Q: The target is an SLA1 homology domain-containing protein from Verrucomicrobiales, and the binder is a 65-residue miniprotein. What surface does it cover?

Target sequence: MGLPASAVEQRTFTSSDGSKTFEATLTGYNAKEGTVTVRKSRSKLLTFQLSRLSVKDIAYVKENANAVAASNAIRVDFDLWEEKPTTTRSDTERTKTTPAGYTVELRNWSKQNVKNVKVRYTIFHRKDAENGAGSIAQTKGTLSVATLYASSTDPQRTAPVNLVRYSRQKSGGG

Starting binder: MIYFYPLFYDDSRLILRAGDVRVEIEIPENGDPFSEEFLEKVKKELEELEKKGKDVTFIILEAII

Folding the sequences together gives this model.
Amino acid sequence: MGLPASAVEQRTFTSSDGSKTFEATLTGYNAKEGTVTVRKSRSKLLTFQLSRLSVKDIAYVKENANAVAASNAIRVDFDLWEEKPTTTRSDTERTKTTPAGYTVELRNWSKQNVKNVKVRYTIFHRKDAENGAGSIAQTKGTLSVATLYASSTDPQRTAPVNLVRYSRQKSGGG
Amino acid sequence: MIYFYPLFYDDSRLILRAGDVRVEIEIPENGDPFSEEFLEKVKKELEELEKKGKDVTFIILEAII
């Protein structure tokens, strides 16, 4: 199950009489009902008549309505991949390193091409320190697709990370 | 190996599931799930799962158009 894409950035919206402002992200426009939907925070969506916004903001909503509708049809899914591990060992220590990452599937369910899709990601992965101290490492990156074609899926691979496992071997010569 | 994949954001939580393990991490109302503060909270939760013997790897994604 993928996360929905965002077509536009958060911005300041102004009331029609100029007396009030608020920060939000445009998420929808219904031309038949004359309503606009914005997200003020993760859990707070507001839907109201477009006419309650300033003229400048009405123009912004109309100019971006198609991009927002297209972004609502974009889904992001991912699958883990791993490559063959390598092992470094001595009489007393063993380290197993497995290259891994994600295939990120960008699915466009709309009938419109979408340009300049960017994915920002963070991978949390186990990376043991030498001498056995485990930790969770963070590896960040971005993926870019110049055109995500209508009705298509574009698979992209993240840069690899190394999953690192350390163990202490018991000496056999005791 | 157990990997956590975030299956859903809901309006206020990042939900991590792998097999029979489920962890819910609260996202502040106006919080950015990519902020360093939130990512550190996620890291600490994953470290606690590792102490219980769970092997954790997962990805957090955001698509920007």

A: Mainly the edge of a sheet. The binder's third strand pairs with the target strand from Lys118 to Phe124, its helix lies over target Phe124 and Ile136, and its loops reach target Arg42 and Ser43. Every structure and outcome here is computed, with no binding measurement behind it. Each mutant is compared with the parent sequence, the best binder so far.

Q: What do F34Y, V56M and L61V do together? Phe34 rests on target Arg120 and Tyr121, Val56 grazes Phe124 and its neighbors, and Leu61 fills a hydrophobic patch around Val76, Phe78 and Val104.

A: They give a large predicted loss. The binder has no reliable placement, so its contacts cannot show which mutation matters.

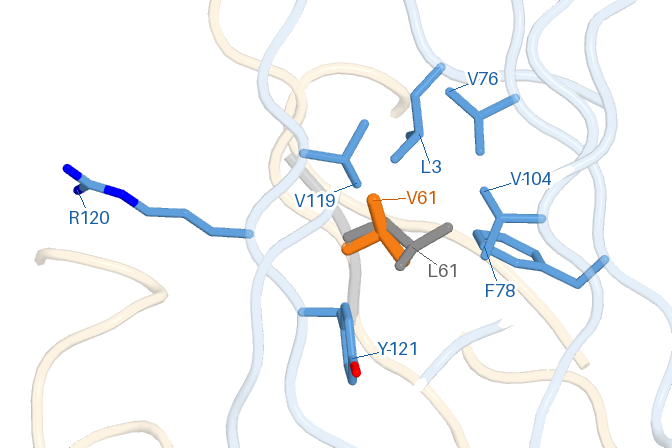
L61V near target Val76, Phe78 and Val104, with the old side chain gray, the new one orange and target residues blue. Here and below, any dashes link polar atoms that lie close in one sampled model; the text counts only contacts that most of the models share.

Q: And F58S with L61E? Phe58 lies against target Phe124 and pairs with its backbone, while Leu61 occupies that hydrophobic patch.

A: The calculation disfavors this mutant. Ser58 makes a backbone hydrogen bond to target Tyr102, and Glu61 only brushes Arg120 and Tyr121. A carboxylate probably suits the nonpolar patch poorly, though losing the ring at 58 may also count.

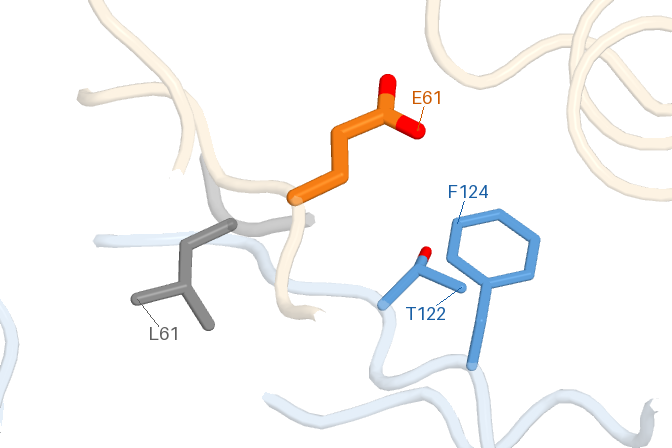
L61E with target Thr122 and Phe124, the old binder overlaid on the new pose.

Q: What about Y3L, E40D and F58Y? Tyr3 touches target Leu80 and hydrogen-bonds to Glu82, Glu40 skims Gln138, and Phe58 sits on Phe124.

A: These are predicted to be neutral. The binder shifts, and Tyr58 meets target Leu80, Glu82 and Leu163, perhaps replacing what Tyr3 supplied. Leu3 and Asp40 make only glancing contact.

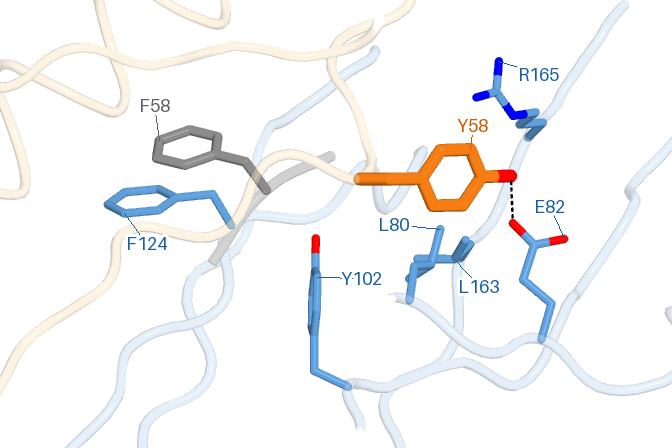
F58Y with target Leu80, Glu82, Phe124 and Leu163, the old binder overlaid on the new pose.

Q: How do Y5E and N30D fare? Tyr5 just reaches target Phe78, and Asn30 just reaches Lys40 and Ser41.

A: The prediction is essentially unchanged. Neither acid keeps a steady contact, and these loop positions probably had little to lose.

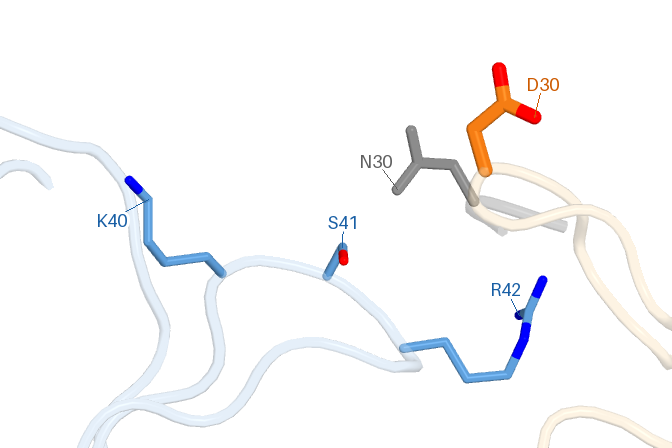
N30D beside target Lys40, Ser41 and Arg42.

Q: What happens with V42F and V56L? Val42 packs from the helix onto target Phe124, and Val56 lightly touches the same region.

A: The result is a predicted loss, with no dependable pose. A bulky ring at 42 might crowd the space between helix and target, but that is conjecture.

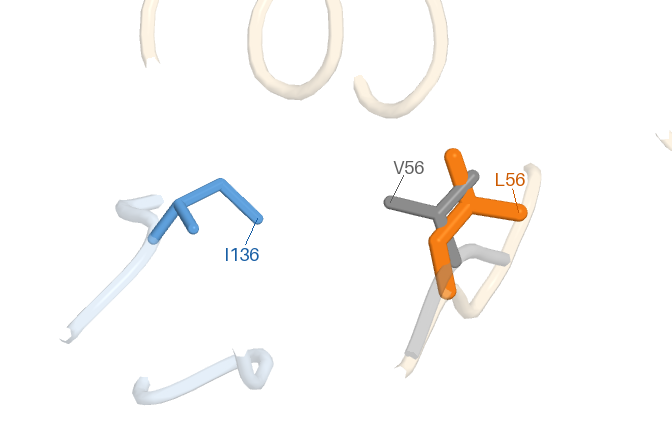
V56L near target Ile136.

Q: Asp32, Glu36 and Asp55 form salt bridges with target Arg120, Lys140 and Arg165, respectively. What do D32Y, E36Q and D55E do?

A: Together they are predicted to be neutral. Glu55 keeps its bridge, Tyr32 loses contact and Gln36 merely grazes target Gln138. Binder Glu62 now pairs with target Lys140, which may compensate.

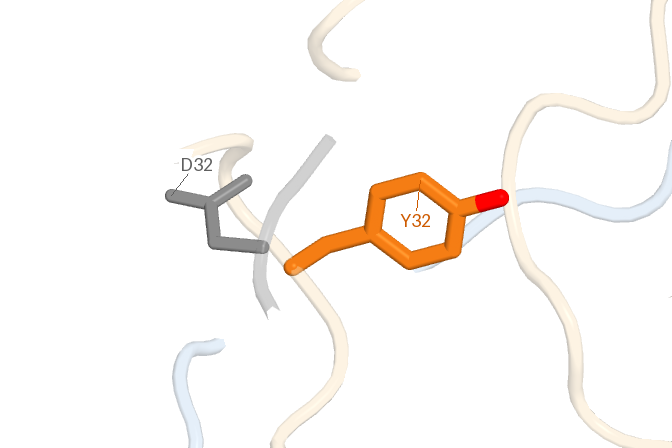
D32Y, the old binder overlaid on the new pose, with no target residue near enough to draw.

Q: And D11E, F34W and K43Y? Asp11 touches target Ser43, Phe34 lies on Arg120 and Tyr121, and Lys43 on Phe124 and Ile136.

A: This mutant is disfavored by the calculation. Its placement is uncertain, leaving the cause unexplained.

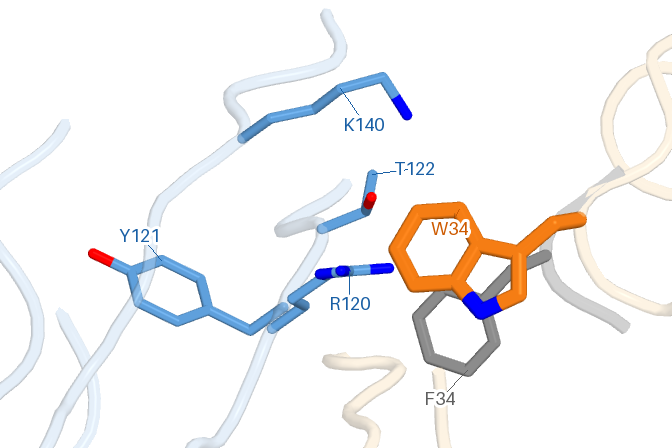
F34W near target Arg120, Tyr121, Thr122 and Lys140.

Q: What if V56L comes with I59G? Val56 is marginal, while Ile59 nestles among target Phe78, Tyr102, Tyr121 and Ile123.

A: The pair is predicted to be neutral. Leu56 makes no lasting contact, and Gly59 takes over backbone pairing with target Phe124. Binder Phe58 now reaches target Leu80 and Ala100, so a shift in strand register may offset the lost side chain. Tolerance of V56L here also casts suspicion on V42F earlier.

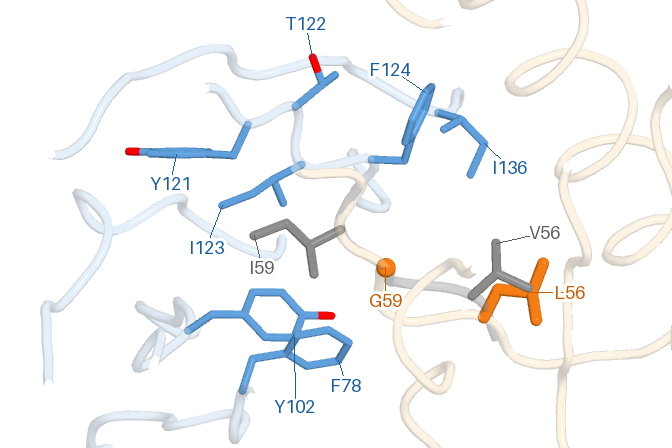
I59G and V56L with target Phe78, Tyr102, Phe124 and Ile136.

Q: What about D11G and K43R, at the contacts with target Ser43 and with Phe124 and Ile136?

A: The calculation sees little difference. Gly11 only skims the target loop, while Arg43 covers the same residues as lysine, as might be expected of another long, basic side chain.

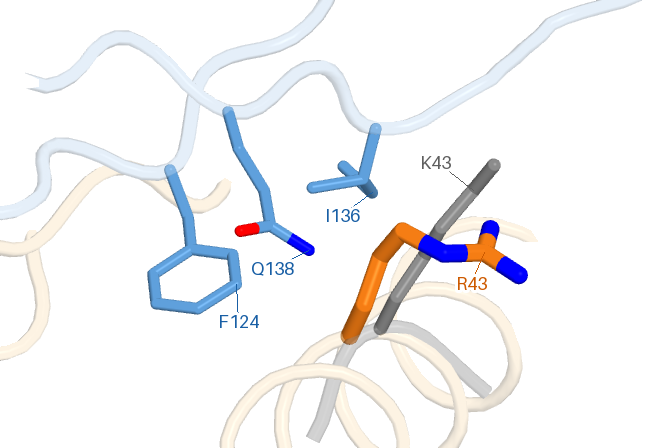
K43R with target Phe124, Ile136 and Gln138.

Q: How do M1Q and P6I fare? Met1 brushes target Glu82 and Leu163, and Pro6 rests on Phe78.

A: There is no clear predicted gain or loss. Gln1 settles on target Leu80, while Ile6 leaves Phe78 and grazes Leu3, possibly an even trade.

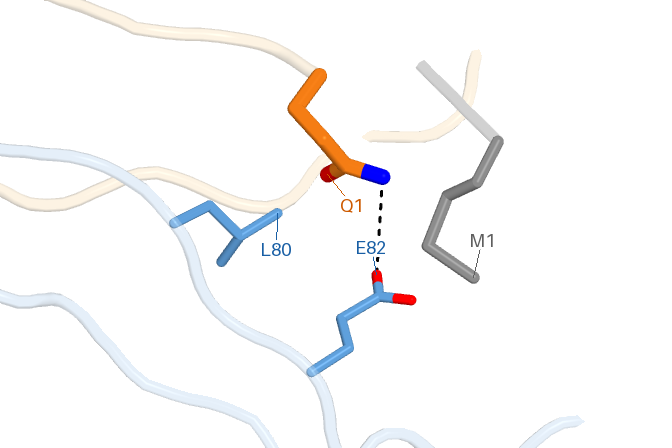
M1Q with target Leu80 and Glu82, the old binder overlaid on the new pose.

Q: And P6N with D32S? Pro6 touches target Phe78, and Asp32 pairs with Arg120.

A: This is a predicted gain, and the mutant becomes the parent sequence. Asn6 still touches target Phe78, and Ser32 has no steady partner. The contacts do not explain the improvement, though they suggest that salt bridge is dispensable.

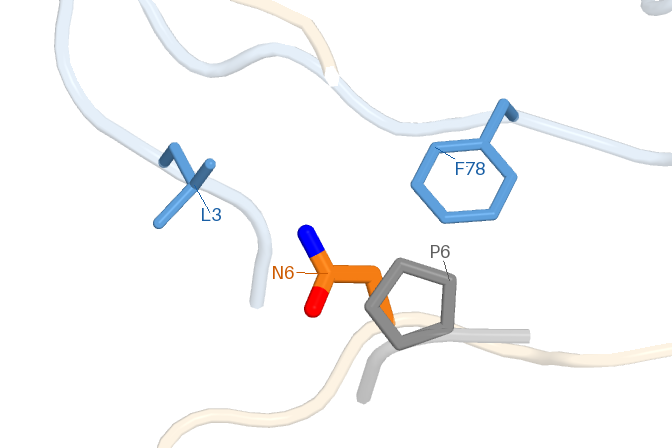
P6N with target Leu3 and Phe78.

Q: What do F34Y and I59N do to this parent? Phe34 lies on target Arg120, and Ile59 in the cluster around Phe78 and Tyr102.

A: They are predicted to be strongly deleterious. The binder moves, Asn59 pairs with target Phe124, and Tyr34 only brushes Leu3. An amide may suit the cluster poorly, but glycine was tolerated there, and F34Y appears in both large losses so far. Either could be responsible.

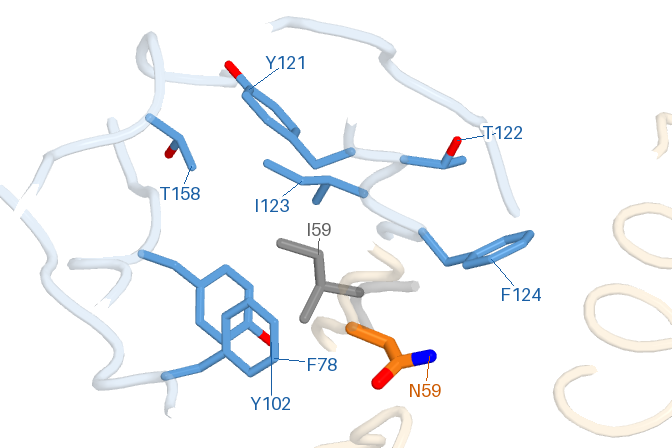
I59N with target Phe78, Tyr102, Tyr121, Ile123 and Phe124.

Q: What about I27Y and V42G? Ile27 packs against target Arg42, and binder Val42 against Phe124.

A: The calculation disfavors them. Tyr27 retains its contact, while Gly42 has none. Glycine removes packing and tends to destabilize helices, making it the likelier cause.

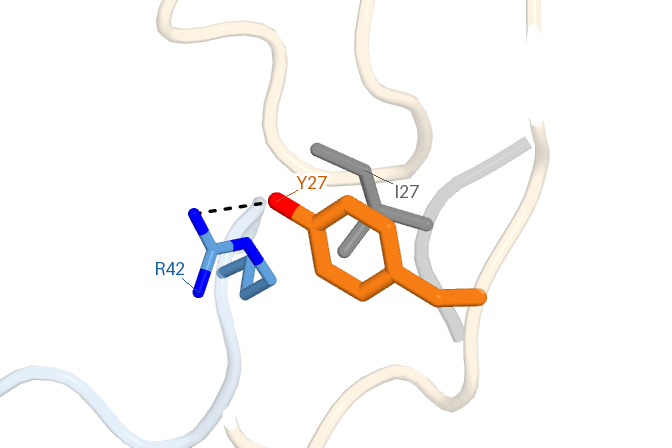
I27Y beside target Arg42.

Q: And P28S with F58H? Pro28 grazes target Arg42, while Phe58 lies on Phe124 and makes backbone hydrogen bonds to it and Tyr102.

A: A large predicted loss follows. Ser28 remains marginal. His58 touches target Leu80 and hydrogen-bonds to Tyr102, but leaves Phe124, as does binder Lys43. Position 58 may prefer a more hydrophobic side chain, although the proline could matter too.

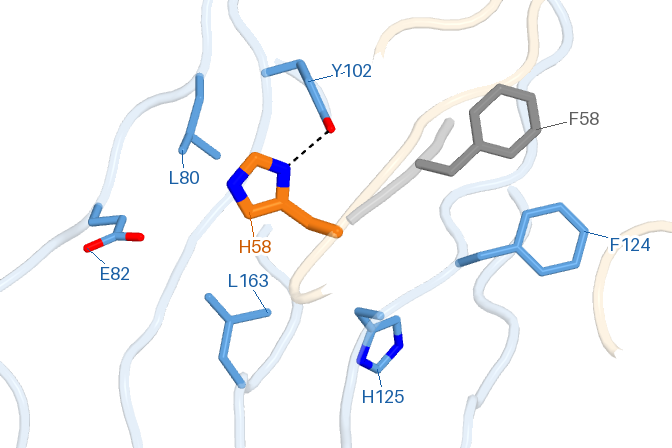
F58H with target Leu80, Tyr102 and Phe124, the old binder overlaid on the new pose.

Q: How does K43R fare with E50A? Lys43 covers target Phe124 and Ile136, and Glu50 touches Arg126 and Ile136.

A: The pair is favored by the calculation and enters the parent sequence. Arg43 adds contact with target Gln138 and a hydrogen bond to the Ile136 backbone. Ala50 keeps its neighbors and adds Gly134, while the backbones of binder Lys54 and Val56 bond to target Arg126. A smaller side chain may let the helix sit closer. K43R was neutral in another setting, so E50A or the combination may be what helps.

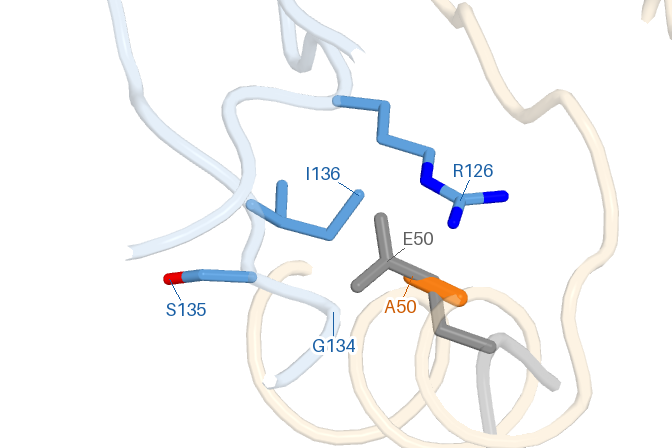
E50A with target Arg126, Gly134, Ser135 and Ile136.

Q: What about N6S, E29D and L61T? Asn6 now just reaches target Met1, Glu29 hydrogen-bonds to Ser41 and Ser43, and Leu61 contacts Phe78, Val104 and Val119.

A: They are predicted to be neutral. Ser6 loses contact, Asp29 keeps the hydrogen bonds, and Thr61 still reaches target Phe78 and Val119. The patch apparently accepts a smaller uncharged residue, so size alone is unlikely to explain the loss in the L61V mutant.

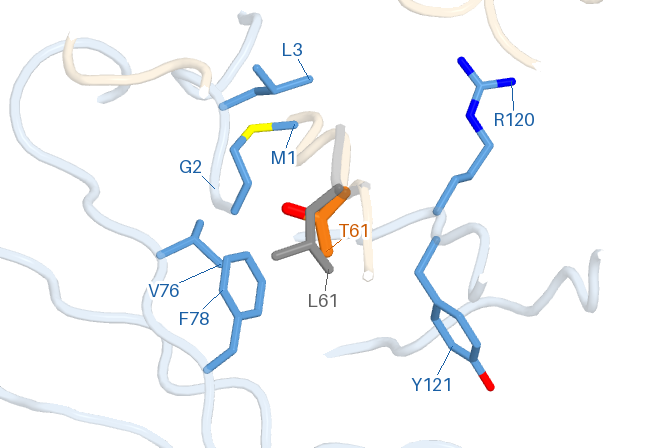
L61T with target Val76, Phe78 and Tyr121.

Q: And E36Y with I60K? Glu36 pairs with target Lys140, while Ile60 bonds to the Thr122 backbone and packs on Phe124.

A: The predicted loss is large. Tyr36 has no steady partner. Lys60 keeps the backbone bond but leaves target Phe124, as do binder Leu39 and Val42. Since a mutant carrying E36Q was neutral, a charge disrupting this hydrophobic cluster seems the better explanation.

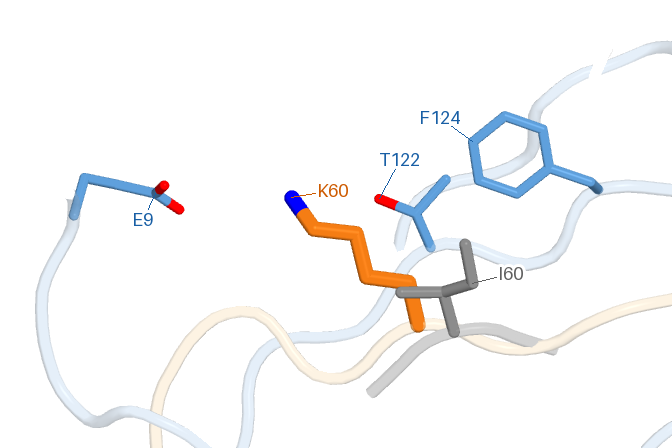
I60K with target Glu9, Thr122 and Phe124.

Q: What do L39I and E62S do? Leu39 touches target Phe124, and Glu62 holds Arg120 through both backbone pairing and a salt bridge.

A: They are predicted to be deleterious. Ile39 retains its contact, and Ser62 keeps only the backbone pairing. The missing charge is a plausible cause, though isoleucine also suits a helix less well than leucine.

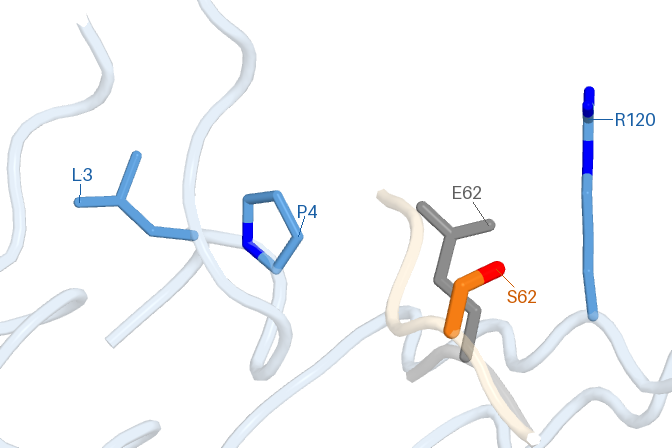
E62S with target Leu3, Pro4 and Arg120.

Q: What about L16I, K54I and F58M? Leu16 has no steady target contact, the Lys54 backbone bonds to target Arg126, and Phe58 sits on Phe124.

A: The calculation favors this mutant, which becomes the parent sequence. Met58 preserves the packing and backbone bonds, suggesting that a flexible hydrophobe can replace the ring. Neither isoleucine steadily touches the target, but binder Asp55 gains contact with target Arg126. No single mutation can take the credit.

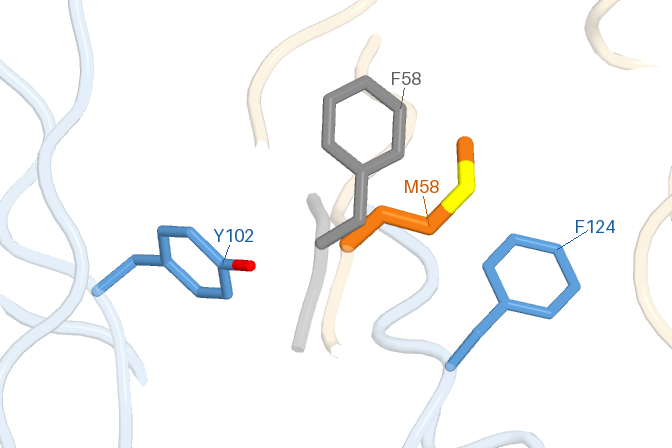
F58M with target Tyr102 and Phe124.

Q: Which design is best overall?

A: That one, carrying P6N, L16I, D32S, K43R, E50A, K54I and F58M. It shows a large predicted gain over the start, with a confidently modelled interface.

Final binder: MIYFYNLFYDDSRLIIRAGDVRVEIEIPENGSPFSEEFLEKVRKELEELAKKGIDVTMIILEAII

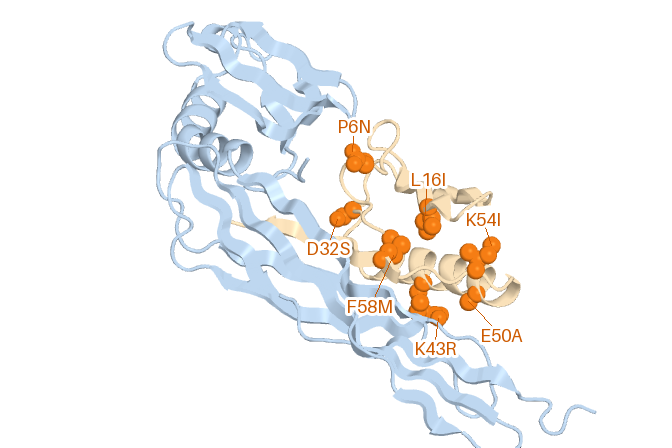
The final complex, with the target pale blue, the binder pale orange and side chains that differ from the start as orange spheres.

Q: What does this target want from a binder?

A: The predictions favor a strand, binder positions 58 to 64, paired with the target's sheet edge and hydrophobic on both faces. On one face, Met58 and Ile60 join the helix residues Leu39, Val42 and Leu46 around target Phe124. On the other, Ile59 and Leu61 cover the patch around target Phe78, although glycine at 59 and threonine at 61 are each tolerated in one mutant.

Around this core, the favored design has Arg43 and a small Ala50 near target Ile136, Glu62 facing Arg120, and Asp55 facing Arg126 and Arg165. The salt bridge from binder Asp32 appears expendable.

The calculation disfavors mutants with a charge at binder position 60 or 61, serine or histidine at 58, asparagine at 59, serine at 62, glycine or phenylalanine at 42, or a larger ring at 34. Each of these comes with other mutations, so the individual assignments remain inferences.